The binder covered a largely hydrophobic surface on an mRNA interferase from Brevundimonas, formed by helices and strands and bordered by charged loops. It was a 73-residue minibinder with three helices and an acidic tail.

Target sequence: MVQRGEIWWIKLDPTVGHKIRKTRPCVIVSPDAMNRSGASIIVPLTGGGAHRRFRVPASVQDKPGSAAVDQVRTVDHTRLGRRIGEADPRLLREVLAVLREMFED

Starting binder: QSDEDIFKEVMDAMEKHEDDPDYAEKVKKLIKKLIKKVKSPETKAALKMMLAIVEKAMMARADGDDDDDDDDQ

Modelled complex:
């Protein structure tokens, strides 16, 4: 059902119990074996921040933004909302490349 | 042990320790052990990614602030 490279609305909790839970578009970067387990690794898409390290410029619903690879996290599928579509294959490749760079430490 | 079961085991361990960075070593050791056991290259890559996420989460707690998401509103 959930597949690598798809973009989904996902509920992201803030660090503290604030008044608002953010729902953001996120790219699924986990392999489908993990996706079948009921959890995924995701990278949020934001409206800004392309200038930051570990951020990949991305278009989200025809608006400029970035994939925030530094905010990569694992989420349970209970947090998934609607499927938006599929990431551009170039975006997915670039996000995965940045993930490798971040994790070589 | 199936690859699906392996991911569930890691997810349970990560959830158990998410609020206590002192337990991160146990989760890392579990993932490293599973990486050696797993034959599928795809599953190994995912486990290595999960291992790195555990290590990064410890650093993210130390930094504390990622305000870019809040400013997008």
């Amino acid at each position: 059902m959930v597949q690598r490279g798809e973009i989904w609305w996902i509920k992201l909790d803030p660090t503290v119990g604030h008044k608002i839970r953010k729902t953001r578009p996120c790219v699924i970067v986990s392999p489908d074996a993990m996706n079948r387990s009921g959890a995924s690794i995701i990278v949020p898409l934001t409206g800004g921040g392309a200038h930051r390290r570990f951020r990949v410029p991305a278009s989200v619903q025809d608006k400029p933004g970035s994939a925030a690879v530094d905010q990569v996290r694992t989420v349970d599928h209970t947090r998934l909302g609607r499927r938006i579509g599929e990431a551009d294959p170039r975006l997915l490749r670039e996000v995965l490349a940045v993930l490798r760079e971040m994790f070589e430490d | 042990q199936s690859d699906e079961d392996i991911f569930k085991e890691v997810m349970d361990a990560m959830e158990k320790h998410e609020d206590d960075p002192d337990y991160a070593e146990k989760v890392k050791k579990l993932i490293k052990k599973l990486i050696k056991k797993v034959k599928s290259p795809e599953t190994k890559a995912a486990l290595k990614m999960m291992l790195a996420i555990v290590e990064k989460a410890m650093m993210a707690r130390a930094d504390g602030d990622d305000d870019d998401d809040d400013d997008d509103q």

At the outset, the binder's first helix lay across target Ala33, Met34, Arg36, Ser37, Ala39 and Thr74. Its third helix ran from target Pro31 over Ile41 toward Val72, Arg73 and Phe103. Every structure and outcome here came from computational prediction, and none from a laboratory measurement. Each round tested binder mutations together against the baseline, the best design up to that point.

## Round 1

Phe7→Trp + Thr43→Val + Gln73→Asn gave a far poorer predicted binder, with no reliable placement on the target. Binder Phe7 had rested on target Ala33 and Met34, while Thr43 only grazed that alanine and Gln73 made no lasting contact. Tryptophan may have been too bulky, though there was no trustworthy structure to check.

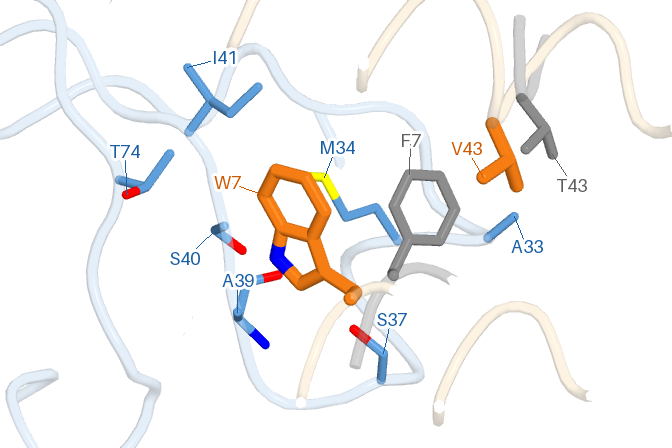
Phe7→Trp and Thr43→Val are shown near target Ala33 and Met34, with old side chains gray, new ones orange and target residues blue. Throughout, dashed lines are the polar contacts of just the one model drawn; the text counts only contacts that most of the models share.

## Round 2

Glu15→Lys + Asp65→Gln + Asp71→Gln was computed to be favorable and became the baseline. Binder Glu15, in the first helix, had lacked a steady partner, whereas lysine formed a salt bridge with target Asp76. Both tail positions stayed free of lasting contacts, and binder Ile53 lost touch with target Ile41. The new charge pair plausibly helped, although reducing the tail's negative charge may also have mattered.

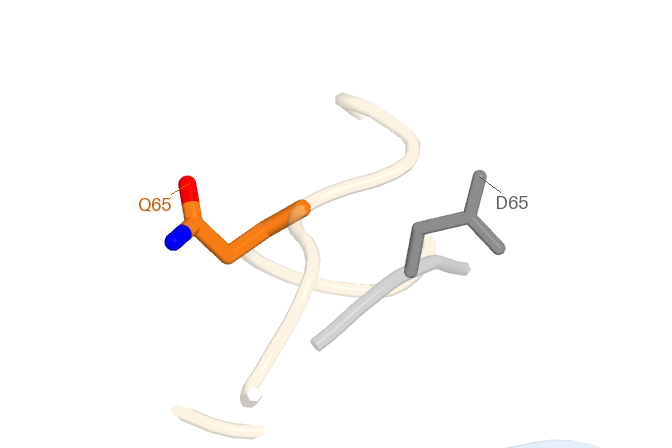
Asp65→Gln is shown with the old binder laid onto the new pose and no target residue close enough to draw.

## Round 3

Glu4→Leu + Lys8→Arg + Ala52→Pro + Asp67→Leu produced a poorer predicted binder. In a shifted pose, binder Leu4 still met target Arg36 and Ser37, but Arg8 lost the lysine's contact with Ser37. Binder Leu67 reached well beyond the aspartate, lying against target Pro44, Gln71 and Arg73 and hydrogen-bonding to the Arg24 backbone. Binder Pro52 kept contact with target Phe103, but proline disrupts helices, which may have outweighed the tail's gains.

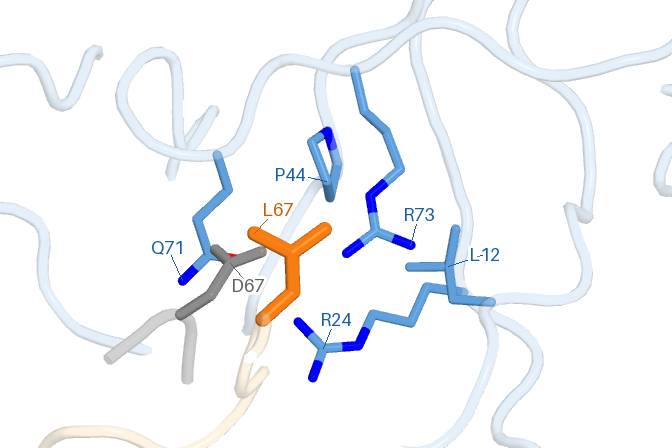
Asp67→Leu is shown near target Arg24, Pro44, Gln71 and Arg73, with the old binder laid onto the new pose.

## Round 4

The computed effect of Lys15→Leu + Ile53→Val + Asp69→Arg was unfavorable. The binder gave up salt bridges from Lys15 to target Asp76 and from Asp69 to target Arg55, and Lys8 left target Ser37. Binder Val53 retained isoleucine's partners, target Val72 and Arg73, so the lost charge pairs seemed the likelier cause.

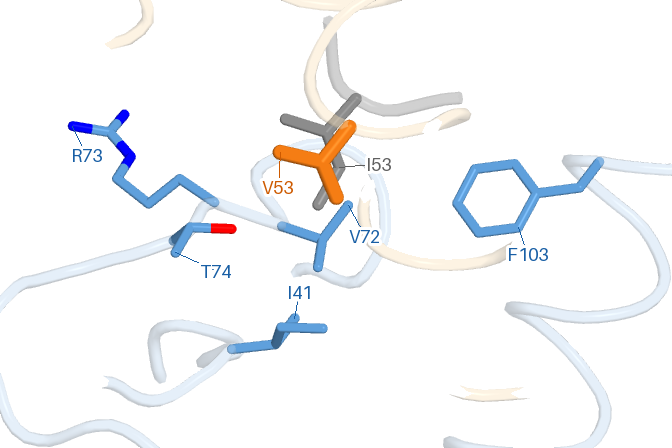
Ile53→Val is shown beside target Ile41, Val72 and Arg73.

## Round 5

With Phe7→Val + Ala52→Gly + Ile53→Phe + Asp69→Glu, the design was a much poorer predicted binder. The pose moved, and binder Val7 traded target Ala33 for Ser37. Binder Gly52 hardly reached target Phe103, while Phe53 added contact with that residue and target Ile41. Binder Glu69 left target Arg55 for Lys22 and Arg24. The larger ring at position 53 apparently could not compensate for losses elsewhere, or was itself a poor fit.

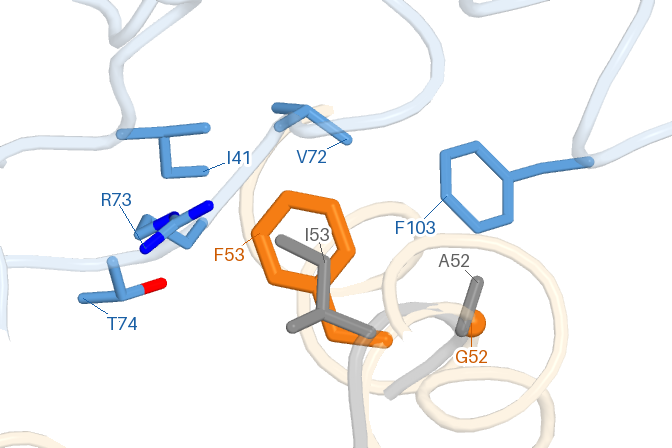
Ile53→Phe and Ala52→Gly are shown against target Ile41, Val72, Arg73 and Phe103.

## Round 6

Lys36→Pro + Asp67→Pro + Gln71→Phe left predicted binding about the same, and the baseline stayed. Neither proline, in the second helix or the tail, engaged the target. In a shifted pose, binder position 71 went from no steady contact to lying against target Arg24, Pro44, Thr46 and Gln71. That added surface brought no net benefit, for reasons the contacts did not reveal.

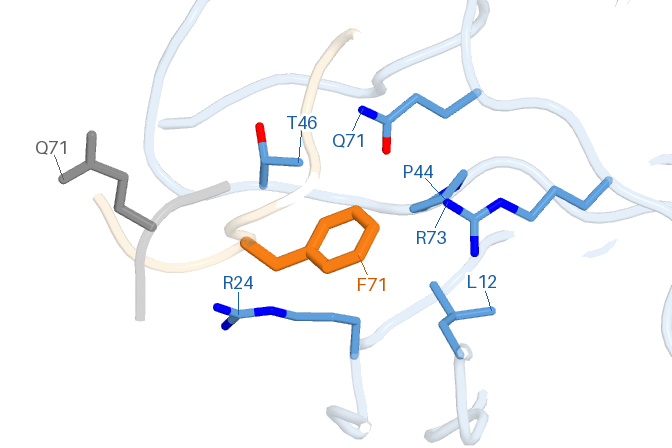
Gln71→Phe is shown near target Arg24, Pro44, Thr46 and Gln71, with the old binder laid onto the new pose.

## Round 7

Phe7→His + Glu42→Ala + Ala52→Val + Asp72→Lys was computed to be unfavorable. The partners were unchanged: binder position 7 met target Ala33 and Met34, position 42 met Pro31, position 52 met Phe103, and position 72 stayed free. Contacts alone therefore did not explain the decline, though histidine's polar ring may have suited its hydrophobic neighbors less well than phenylalanine.

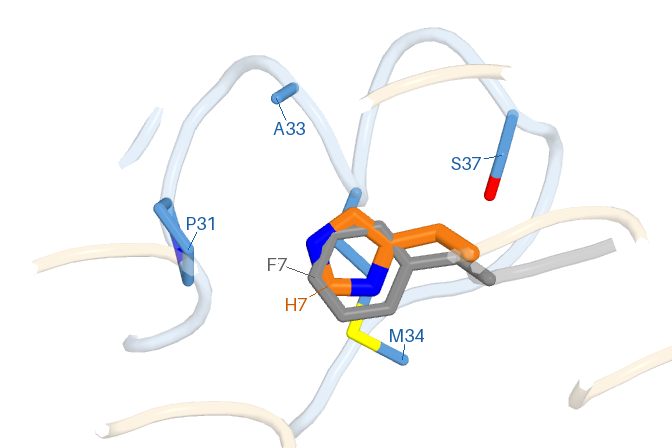
Phe7→His is shown beside target Pro31, Ala33 and Met34.

## Round 8

A far poorer predicted binder came from Phe7→Met + Lys8→Asn + Asp67→His. Its position on the target was uncertain, leaving no new contacts to interpret. Binder Phe7 and Lys8 had covered target Ala33, Met34 and Ser37, whereas Asp67 only brushed target Gln71. A flexible methionine beside an asparagine, which favors helices poorly, may have weakened the first helix's hold.

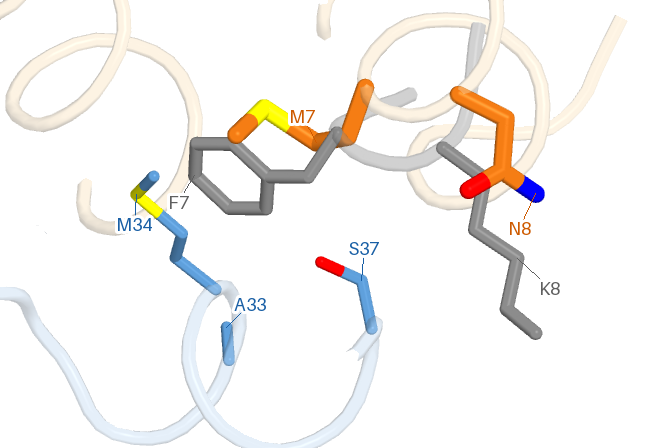
Phe7→Met and Lys8→Asn are shown near target Ala33, Met34 and Ser37.

## Round 9

Met50→Phe + Ile53→Leu + Lys56→Ser, all in the third helix, made a poorer predicted binder. The pose shifted, and binder Phe50 kept methionine's contact with target Met34 but exchanged Ile41 for Thr74. Binder Leu53 stayed on target Val72 and Arg73, while Ser56 lost lysine's faint contact with target Asp70 and Met102. A rigid ring may have followed this surface less closely than methionine.

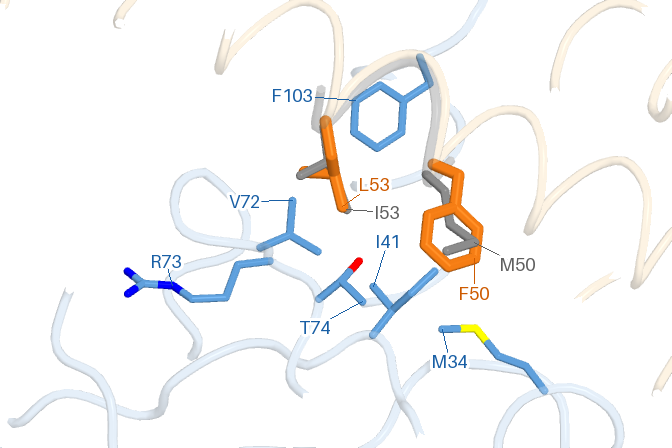
Ile53→Leu and Met50→Phe are shown among target Met34, Ile41, Val72, Arg73 and Thr74.

## Round 10

Glu4→Lys + Phe7→Ala + Lys8→Tyr + Asp67→Glu was strongly unfavorable in the computation, and no dependable binding arrangement emerged. Alanine removed the ring that had covered target Ala33 and Met34, and binder Lys4 put a positive charge where glutamate had adjoined target Arg36. Either could have hurt, as could a bulky tyrosine at the position facing target Ser37.

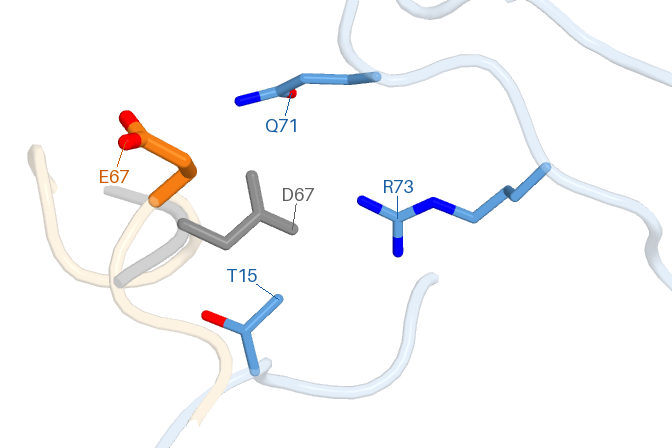
Asp67→Glu is shown near target Thr15, Gln71 and Arg73, with the variant laid onto the earlier design's pose.

## Round 11

The variant Lys15→Arg + Met49→Lys + Ala52→Ser + Lys56→Thr was a much poorer predicted binder and could not be placed with confidence. Binder Met49 had nestled against target Ile41, Leu99 and Phe103, with Ala52 also on Phe103. Burying a lysine charge among such hydrophobic residues is costly, making it a likelier culprit than the charge-preserving swap opposite target Asp76.

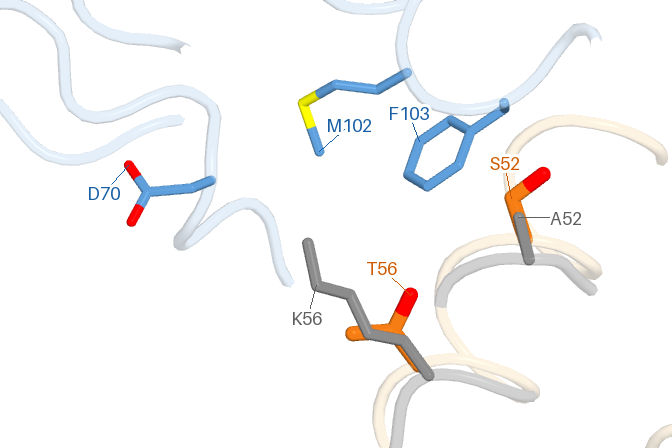
Lys56→Thr and Ala52→Ser are shown near target Asp70, Met102 and Phe103, with the variant laid onto the earlier design's pose.

## Round 12

Glu4→Asp + Met11→Gln + Glu42→Gln + Asp69→His was computed to be highly unfavorable, again without a credible pose. The mutations shortened the binder side chain beside target Arg36, replaced the methionine on target Ala39 and Thr74, and removed negative charges near target Pro31 and Arg55. Their separate effects could not be untangled.

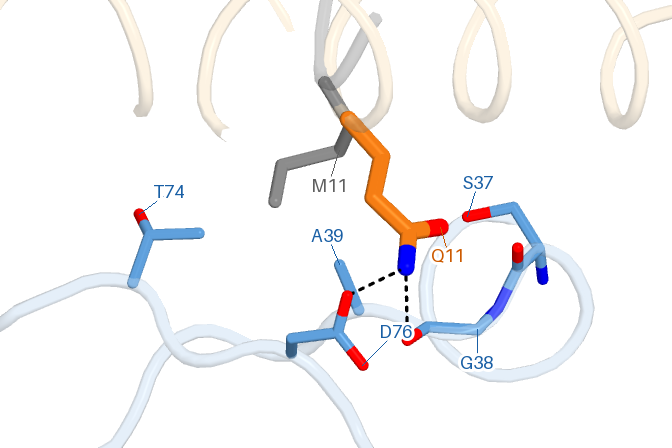
Met11→Gln is shown near target Ala39, Thr74 and Asp76.

## Round 13

Pro41→Lys + Met49→Leu + Ile53→Gln + Asp72→Leu was roughly neutral for predicted binding and was not kept. Binder Leu49 preserved methionine's contacts with target Ile41, Leu99 and Phe103. Binder Gln53 left target Val72, stayed on Arg73 and hydrogen-bonded to Thr74, including its backbone. As the pose shifted, binder Met50 lost target Ile41 and Phe7 gained target Pro31; binder positions 41 and 72 remained free. The hydrogen bonding may have offset lost hydrophobic contact.

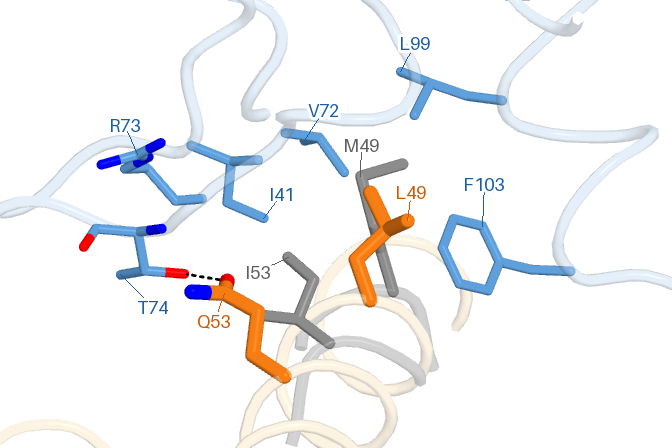
Ile53→Gln and Met49→Leu are shown among target Ile41, Arg73, Thr74, Leu99 and Phe103.

## Round 14

Phe7→Met + Glu42→Gln + Asp69→Arg + Gln71→Lys yielded a far poorer predicted binder. Binder Met7 touched target Met34 but no longer Ala33, Gln42 drew back from target Pro31, and Lys8 left target Ser37. In the tail, Arg69 lost the salt bridge to target Arg55 and sat near target Arg52, while Lys71 grazed target Lys22 and Arg24. Charge repulsion probably compounded the looser helix packing.

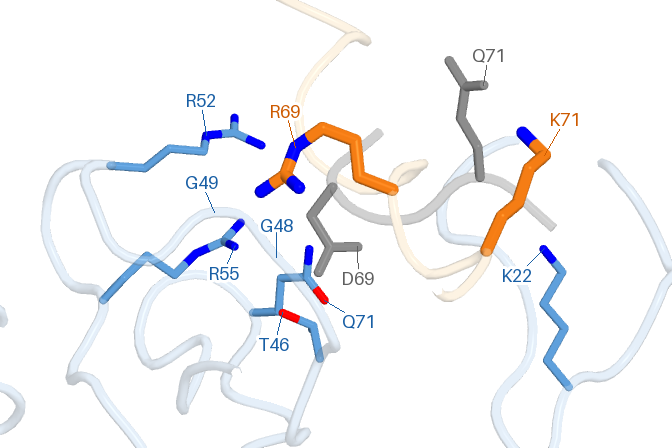
Asp69→Arg and Gln71→Lys are shown near target Lys22, Arg52 and Arg55.

## Round 15

For Phe7→Tyr + Glu42→Lys + Ile53→Val + Asp69→Asn, the computed result was sharply unfavorable. Binder Tyr7 kept phenylalanine's partners, but Lys42 lost target Pro31, Val53 lost target Arg73, and Asn69 gave up the bridge to target Arg55. Binder Lys8 also left target Ser37, though Lys56 gained contact with target Asp70. Reversing the charge at position 42, in an arginine-bordered region of the target, was one plausible cause.

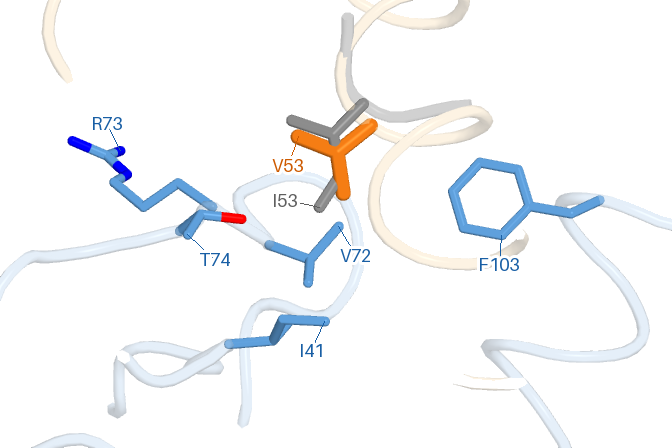
Ile53→Val is shown near target Val72, Arg73 and Thr74.

## Round 16

Met11→Ile + Met49→Leu + Asp68→Leu gave a better predicted binder, which became the baseline. Binder Ile11 kept target Ala39 and exchanged Thr74 for Ser37. Binder Leu49 again fitted against target Ile41, Leu99 and Phe103, while Leu68 settled on target Arg24 and Pro44, where aspartate had found no steady partner. Since Leu49 had also appeared in a neutral round, the other mutations may have contributed more, but none was tested alone.

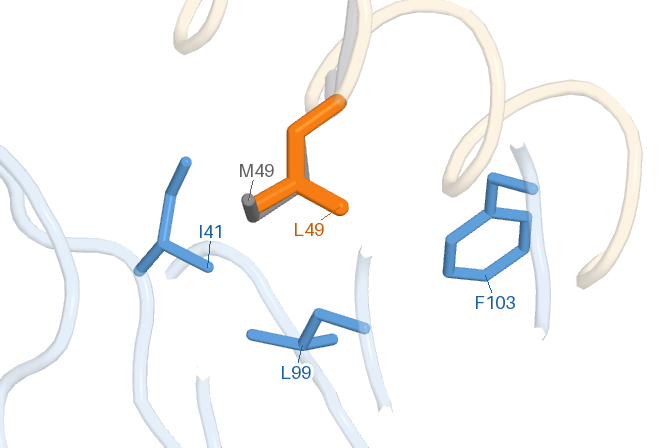
Met49→Leu is shown against target Ile41, Leu99 and Phe103.

## Round 17

Glu4→Gln + Phe7→Met + Ile53→Phe was computed to be very unfavorable. Binder Gln4 replaced a salt bridge to target Arg36 with a hydrogen bond to its backbone. Binder Met7 slid from target Pro31 and Ala33 toward Ser37, and Phe53 traded target Arg73 for Ile41. Elsewhere, binder Glu42 switched its salt bridge from target Arg4 to Arg36, and Leu49 lost target Leu99. These changes suggested that both contacting helices fitted less well.

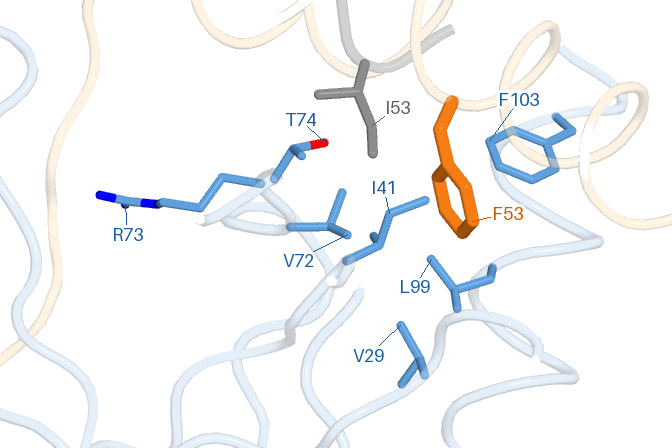
Ile53→Phe is shown among target Ile41, Val72, Arg73 and Phe103.

## Round 18

Ile11→Arg + Thr43→Ser + Ala52→Gly + Asp69→Asn made a better predicted binder and was carried forward. Binder Arg11 left target Ser37, lay along Gly38 and Ala39, hydrogen-bonded to the Gly38 backbone and formed a salt bridge with Asp76. Arginine's long chain and charged tip suited this mixed surface and probably drove the gain, though it was not isolated. Binder Ser43 merely brushed target Ala33, Gly52 eased away from target Phe103, and Asn69 lost a faint contact with target Arg24.

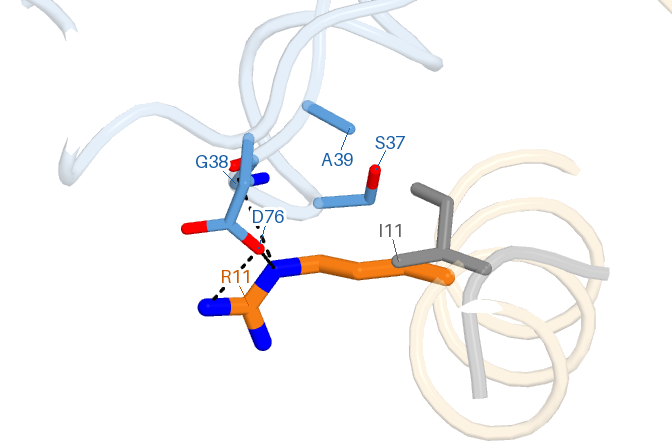
Ile11→Arg is shown beside target Gly38, Ala39 and Asp76.

## The resulting design and the target's preferences

The design from round 18 was the best overall, a far better predicted binder than the start, with a confidently modelled interface. It carried Met11→Arg (by way of isoleucine) + Glu15→Lys + Thr43→Ser + Met49→Leu + Ala52→Gly + Asp65→Gln + Asp68→Leu + Asp69→Asn + Asp71→Gln.

Final binder: QSDEDIFKEVRDAMKKHEDDPDYAEKVKKLIKKLIKKVKSPESKAALKLMLGIVEKAMMARADGQDDLNDQDQ

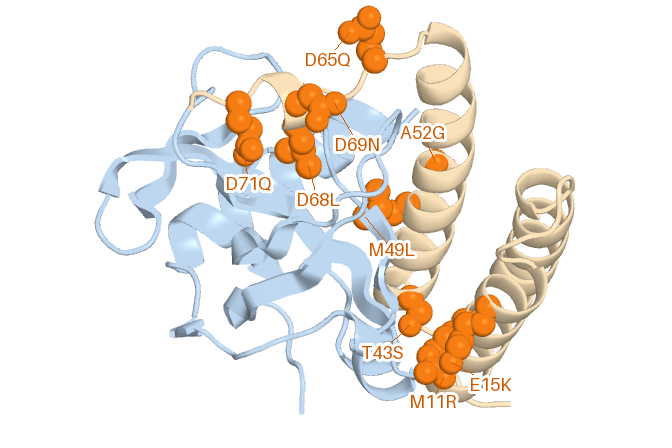
The final complex is shown with the target pale blue, the binder pale orange and side chains that differ from the start as orange spheres.

The predictions favored a hydrophobic center. Binder Phe7 covered target Ala33 and Met34, and every variant replacing it fared worse, although always alongside other mutations. Leucine or methionine at binder position 49 suited target Ile41, Leu99 and Phe103. Binder Met50 spanned target Met34 and Ile41, and Ile53 lay on target Val72 and Arg73, where a hydrogen-bonding glutamine also seemed tolerable.

Around that center, the predictions favored complementary charges: binder Glu4 for target Arg36, Glu42 for target Arg4, and a positive side chain for target Asp76, supplied first by Lys15 and finally by Arg11. Tail contacts were more changeable, ending with binder Asp66 hydrogen-bonded to target Thr15 and Leu68 on target Gln71.

With the caution that mutations came in groups, the predictions argued against replacing binder Phe7, burying a charge at position 49, putting aromatic rings at 50 or 53 or proline at 52, and placing positive charges at 4, 42 or 69, near the target's arginines.